How can a small protein grip a surface that mixes exposed backbone, greasy side chains and scattered charges? Polar groups that give up water need new partners, while hydrophobic patches need a cover that fits. This is the problem posed by the bacterial enzyme TDP-4-oxo-6-deoxy-alpha-D-glucose-3,4-oxoisomerase, the target of our 88-residue minibinder. All structures and binding effects here are inferred by computation, not observed.

Target sequence: MTKIINLPKITDPRGNLTFLQYPNQIPFEIERTFWTYDVPGGEIRGGHAYHKQEEIIIALSGSFDVVITNLDGSVEKYSLNRSYYGLYLPAKTWRHIENFSTNSLALHISSDAFSKDDYIRDFEYLKKLSNE

Starting binder: MEEIEASYTKKNGRVLIETDNIRIIVLQFENGFVATLVIFEDGLVTIAVQEKKAIVIYTFELDDEDEEEEIEEILEYLLEILKKKLNN

This is the structural model for those sequences.
């Protein structure tokens, strides 16, 4: 159920306006937002899943690839390079982010407050949970 | 801005993150709105204003003059948009 969400693009003489609203563009109420920025060349971020947290990732500046690893080992790659596309990630989705351009800014919109206990950092454990 | 400004100073924190490349400012308003300003060194600016059900995002480039005034004007514009959308 990871999918691209087309966001409203409203062109303004001074810039670009995007609006997301629950339940239209966002399938959850917003509890937290955070940013990924200043990623050194060649580095990756993420490499985990969440027990409960859902999120939407948007490229506010620059570009990067969000890589989904499915439980069968297959890989899906989503290149984000425009602020009017969002990537929705449901709970229990293993993902990482790579190929950050210079001055990339990723916005993460999350359904839950930060919790260390919500992180799944072992892919084999995620597979075990999904067989329950 | 009068309706929004009245809530700014209470219980709100401002978190400033600054690197060589980027400055991030978070404003929390008493009505529950949160604004995040991301200002790049090259003049690119993204402002997001949110509450629990909605977020509005605006990306623009700063004029070299009166940057604080321009940011404040745009912030007020976004706060009004969010307020109107929530009343619909």
């Amino acid at each position: 159920m990871t999918k691209i969400i087309n966001l409203p693009k409203i062109t303004d003489p001074r810039g670009n306006l995007t609006f997301l609203q629950y339940p239209n563009q966002i399938p959850f109420e917003i509890e937290r937002t955070f940013w990924t920025y200043d990623v050194p060349g060649g580095e990756i971020r993420g490499g985990h899943a969440y027990h409960k947290q859902e999120e939407i990732i948007i490229a506010l500046s620059g570009s990067f690839d969000v890589v989904i690893t499915n439980l069968d080992g297959s890989v899906e790659k989503y290149s984000l390079n425009r602020s009017y596309y969002g990537l929705y990630l449901p709970a229990k989705t293993w993902r990482h982010i790579e190929n950050f351009s210079t001055n990339s800014l990723a916005l993460h919109i999350s359904s839950d407050a930060f919790s260390k206990d919500d992180y799944i950092r072992d892919f084999e454990y995620l597979k075990k949970l999904s067989n329950e | 801005m009068e309706e929004i400004e009245a809530s700014y100073t209470k219980k709100n924190g401002r978190v400033l993150i600054e690197t060589d490349n980027i400055r991030i400012i978070v404003l929390q308003f008493e009505n529950g709105f949160v604004a995040t300003l991301v200002i790049f060194e090259d003049g690119l600016v993204t402002i997001a204003v949110q509450e629990k059900k909605a977020i509005v995002i605006y990306t623009f480039e700063l004029d070299d003059e009166d940057e604080e005034e321009e940011i404040e004007e745009i912030l007020e514009y976004l706060l009004e948009i969010l307020k109107k959308k929530l009343n619909n």

The binder's fifth strand pairs through backbone hydrogen bonds with target N16, T18 and L20. Neighbouring strands cover target W35, Y37, L60 and L105, while the second helix meets target R14, L17 and F19. Each trial mutates the current lead, initially this design, and is judged against it.

Q: What does I74F do in the second helix?

A: Predicted affinity is about the same, so the lead stays. Isoleucine only grazes target R14, and the larger ring rests against it, but the added contact brings no clear benefit.

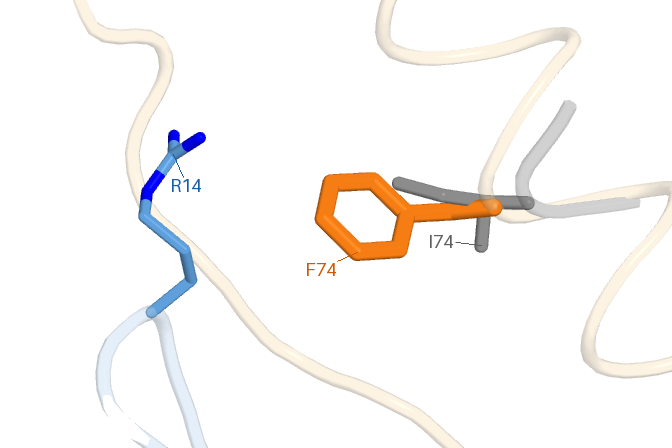
I74F beside target R14, with the old side chain gray, the new one orange and the target blue. These views use one predicted model apiece and draw its polar contacts as dashes; some don't hold up in repeat predictions, and the text doesn't count them.

Q: What about V38S in the third strand with E51Y in the fourth?

A: The pair scores level with the lead and is dropped. Small, polar serine loosens valine's contact with target L105, and tyrosine finds no lasting partner. The binder shifts, bringing its L16 against target Y37, which may compensate.

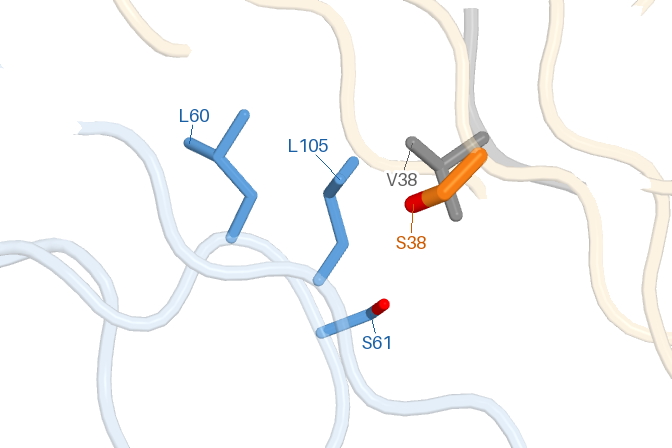
V38S near target L60, S61 and L105, with the old binder laid onto the new pose.

Q: How do F40V in the third strand and T59I in the fifth fare?

A: Predicted binding hardly changes, and neither is kept. Valine surrenders most of the ring's contact with target S61, N103 and L105. Isoleucine retains the backbone bond to target N16 and reaches target L60, so loss and gain may cancel.

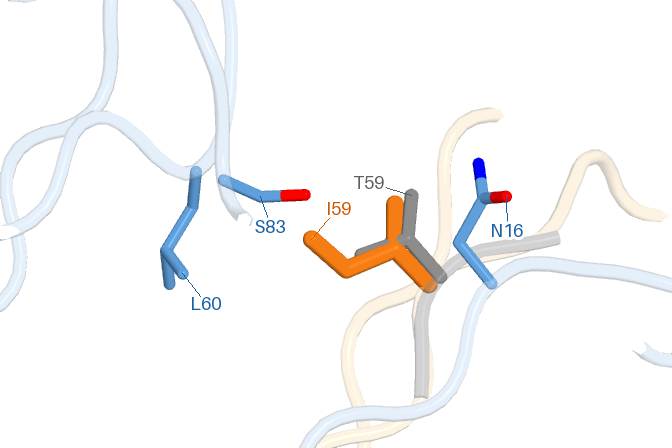
T59I with target N16, L60 and S83.

Q: What follows from I24Q in the second strand and E73L in the second helix?

A: Expected affinity holds steady, and the lead stands. Glutamine loses isoleucine's contact with target Y37, and uncharged leucine gives up the salt bridge to target R14. The contacts do not explain why this costs so little.

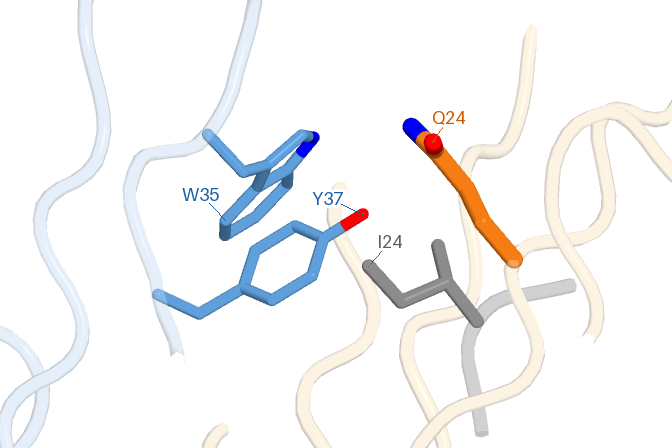
I24Q near target W35 and Y37.

Q: What happens with I55N in the fifth strand?

A: Predicted affinity is far lower, so the mutation is discarded. Isoleucine bonds through its backbone to target L20 and nestles among target L20, I30 and I109. The variant cannot be placed reliably, plausibly because a polar amide suits that greasy patch poorly.

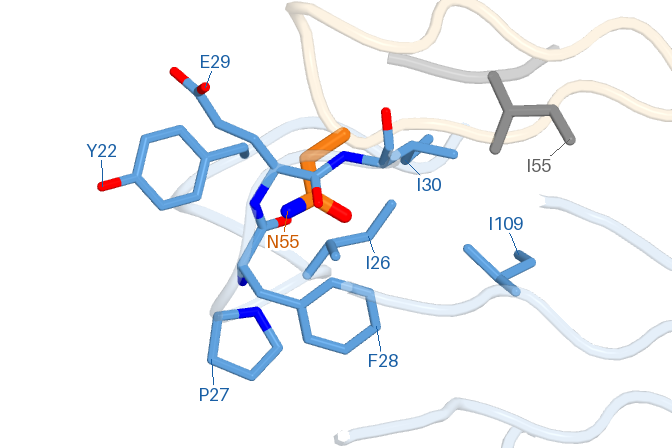
I55N laid onto the earlier pose, near target Y22, I30 and I109.

Q: And E51Y together with I55D?

A: This scores far below the lead and is rejected. Again no dependable binding arrangement emerges. Since E51Y was tolerated alongside V38S, suspicion falls on burying aspartate's charge where isoleucine sat.

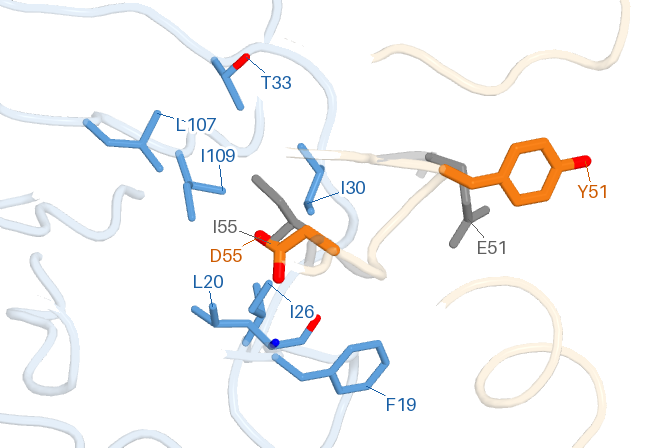
I55D and E51Y laid onto the earlier pose, near target L20, I30 and I109.

Q: What do F60L in the fifth strand and Y77F in the second helix do?

A: They are predicted to strengthen binding, and both enter the current lead. Binder position 60 still only brushes target R14 and G15, while removing the hydroxyl at 77 ends faint contacts with target D12 and L17. Binder K85 newly meets target Q21, but the contacts offer no clear explanation, and neither mutation can claim the credit alone.

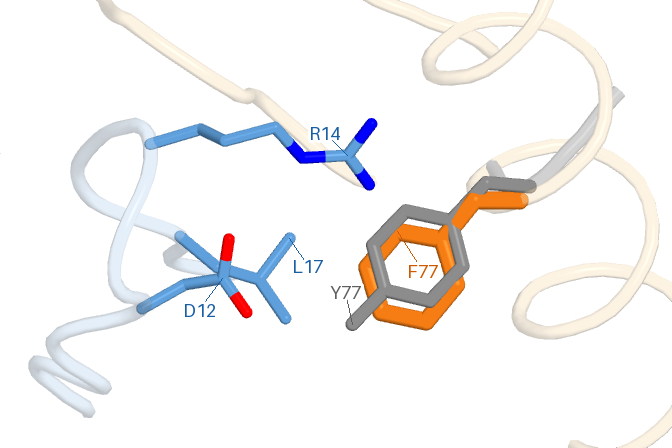
Y77F near target D12, R14 and L17.

Q: How does K85L, late in the second helix, compare?

A: Predicted affinity is higher, making this the current lead. Leucine loses lysine's side-chain hydrogen bond to target Q21 but keeps the backbone bond and the packing against target F19 and Q21. A compact, uncharged group probably sits more comfortably beside that aromatic ring.

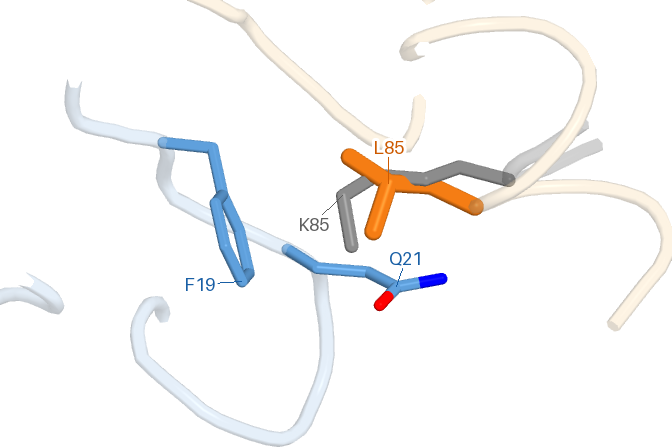
K85L with target F19 and Q21.

Q: What of E2K and A6V in the first helix?

A: The variant scores about even and is set aside. Neither original residue holds a steady contact. Lysine now lies against target Y37 and pairs with target D38, while valine adds no contact. Water may compete well with such a peripheral salt bridge.

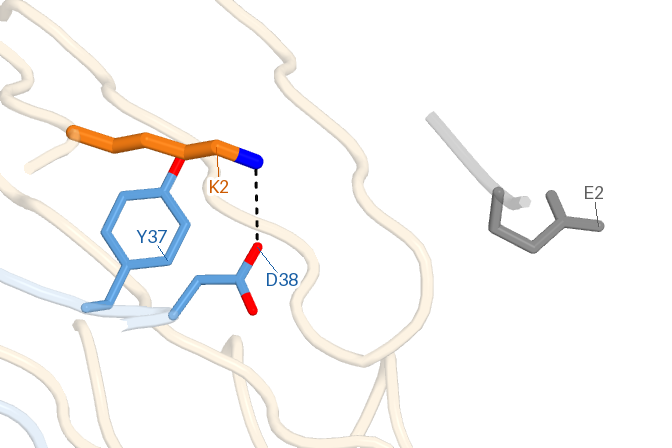
E2K near target Y37 and D38, with the old binder laid onto the new pose.

Q: Suppose E2K comes with E70I, in the second helix?

A: Expected binding is much the same, and the lead remains. Lysine again reaches target Y37, without the salt bridge. Binder position 70 only skims target R14 before and after, so perhaps little is at stake.

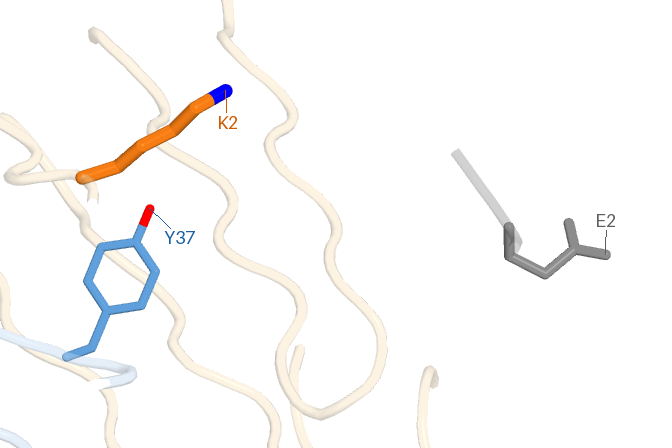
E2K beside target Y37, with the old binder laid onto the new pose.

Q: What do two tyrosines, L60Y and L85Y, bring?

A: The result is expected to be a far weaker binder, and both leucines stay. Position 60 loosens the contact it makes with target R14 in the current lead. Position 85 keeps target F19 but loses both packing and backbone bonding with target Q21. Either ring may be too bulky.

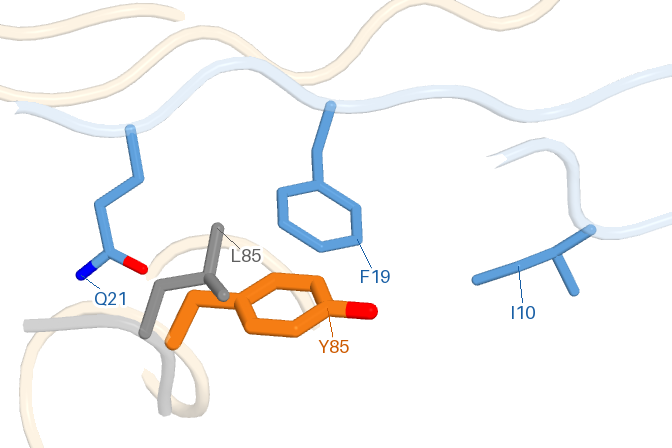
L85Y with target I10, F19 and Q21.

Q: How about T36F and F40S, both in the third strand?

A: Together they are predicted to weaken binding and are dropped. Position 36 touches target W35 either way. Serine trades the ring's packing against target N103 and L105 for a hydrogen bond to N103. Binder I55 and V56 also lose packing, so the cost may be spread out.

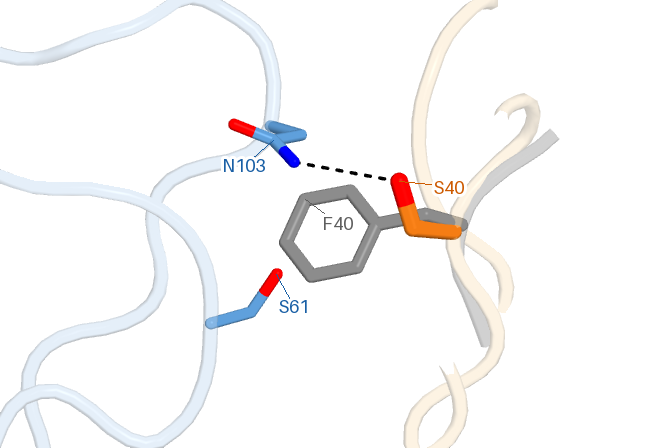
F40S near target S61 and N103, with the old binder laid onto the new pose.

Q: What results from I55W with the reversal F77Y?

A: Predicted affinity is much lower, so the lead holds. Tryptophan keeps isoleucine's contacts and adds target T33, L107 and I109, while position 77 touches target L17 before and after. However, binder Q50 loses its hydrogen bond to target T33, and binder I57 leaves target L107. The large ring may crowd its neighbours, though F77Y could contribute.

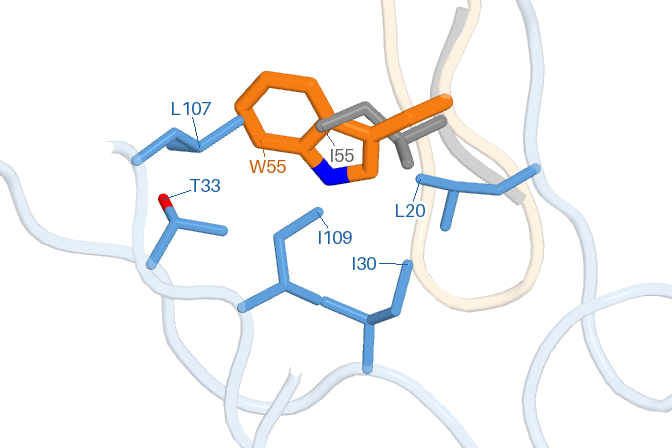
I55W among target L20, I30, T33, L107 and I109.

Q: Where does L85R land?

A: It scores below the lead and is not kept. Arginine preserves leucine's contacts with target F19 and Q21, though binder V56 slips off F19. As with lysine, a long, charged side chain seems less suited here.

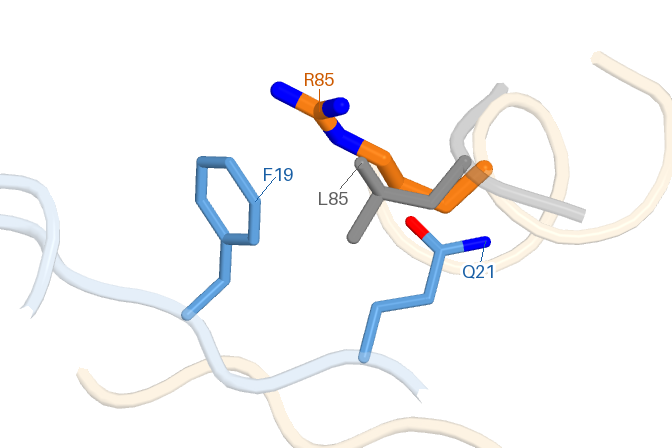
L85R with target F19 and Q21.

Q: What about T19R in the first strand with T59V in the fifth?

A: This is expected to be a stronger binder and becomes the current lead. Arginine, like threonine, only grazes target D38, and also brushes target Y37. Valine keeps the backbone bond to target N16, and binder T46 gains contact with target L105. Valine's liking for strands or arginine's charge near an aspartate may help, but their effects are not separated.

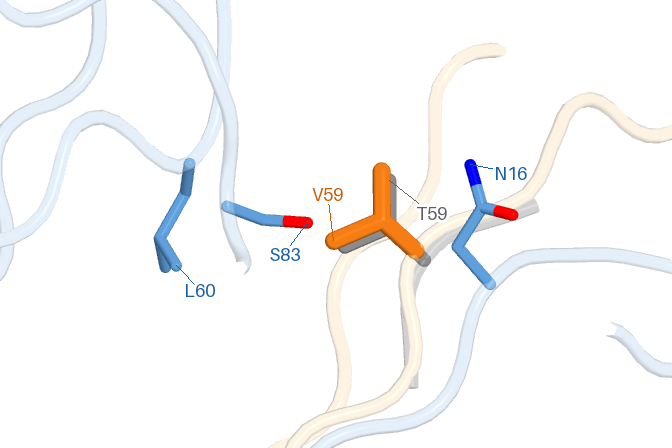
T59V with target N16, L60 and S83.

Q: What does E2K do alongside K84E in the second helix?

A: Predicted affinity is essentially unchanged, and neither is adopted. Neither position engages the target steadily, before or after. Binder R19 gains a salt bridge to target D38 while binder E70 loses one to target R14, possibly an even exchange.

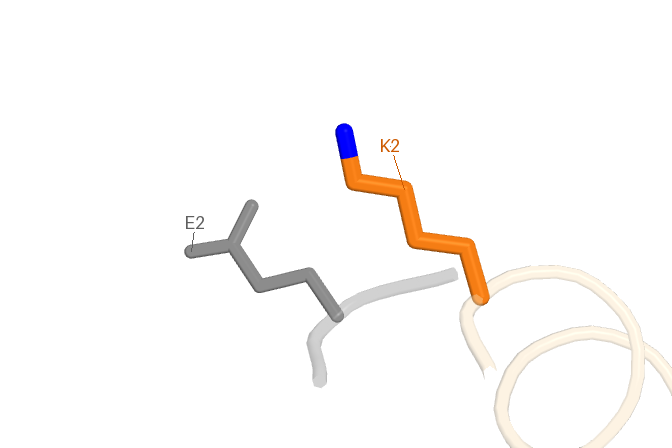
E2K, with the old binder laid onto the new pose and no target residue close enough to draw.

The best design carries T19R, T59V, F60L, Y77F and K85L. Its predicted affinity is far higher than the starting binder's, and its interface is modelled with confidence.

Final binder: MEEIEASYTKKNGRVLIERDNIRIIVLQFENGFVATLVIFEDGLVTIAVQEKKAIVIYVLELDDEDEEEEIEEILEFLLEILKKLLNN

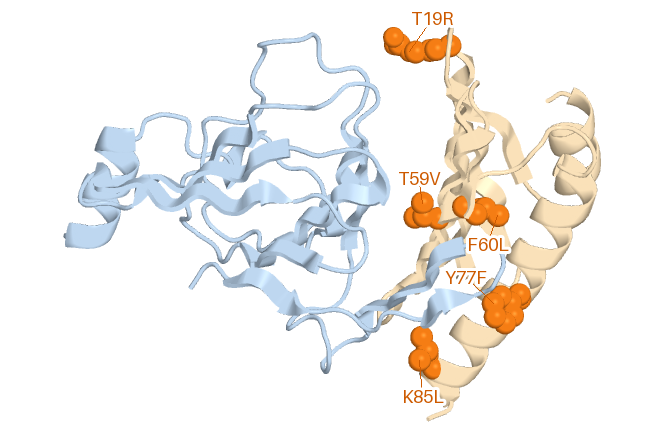
The final complex, with the target pale blue, the binder pale orange and the mutated side chains as orange spheres.

So what does this target want? The predictions favor a binder strand whose positions 55, 57 and 59 pair with the backbone of target L20, T18 and N16. They favor isoleucine at 55, against target L20 and I30, and leucine at 85, against target F19 and Q21. Leucine at 60 with phenylalanine at 77, and arginine at 19 with valine at 59, are supported only as pairs.

Around that core, binder I57 covers target L60 and L107, binder Y58 and Q50 hydrogen-bond to target D12 and T33 respectively, and binder K52 pairs with target E31, although no trial varies these.

The predictions argue against polar or charged side chains at 55, against positive charge at 85 and, less certainly, against large rings at either. Extra contacts at the rim earn little. What they favor is paired backbone flanked by hydrophobic side chains of moderate size.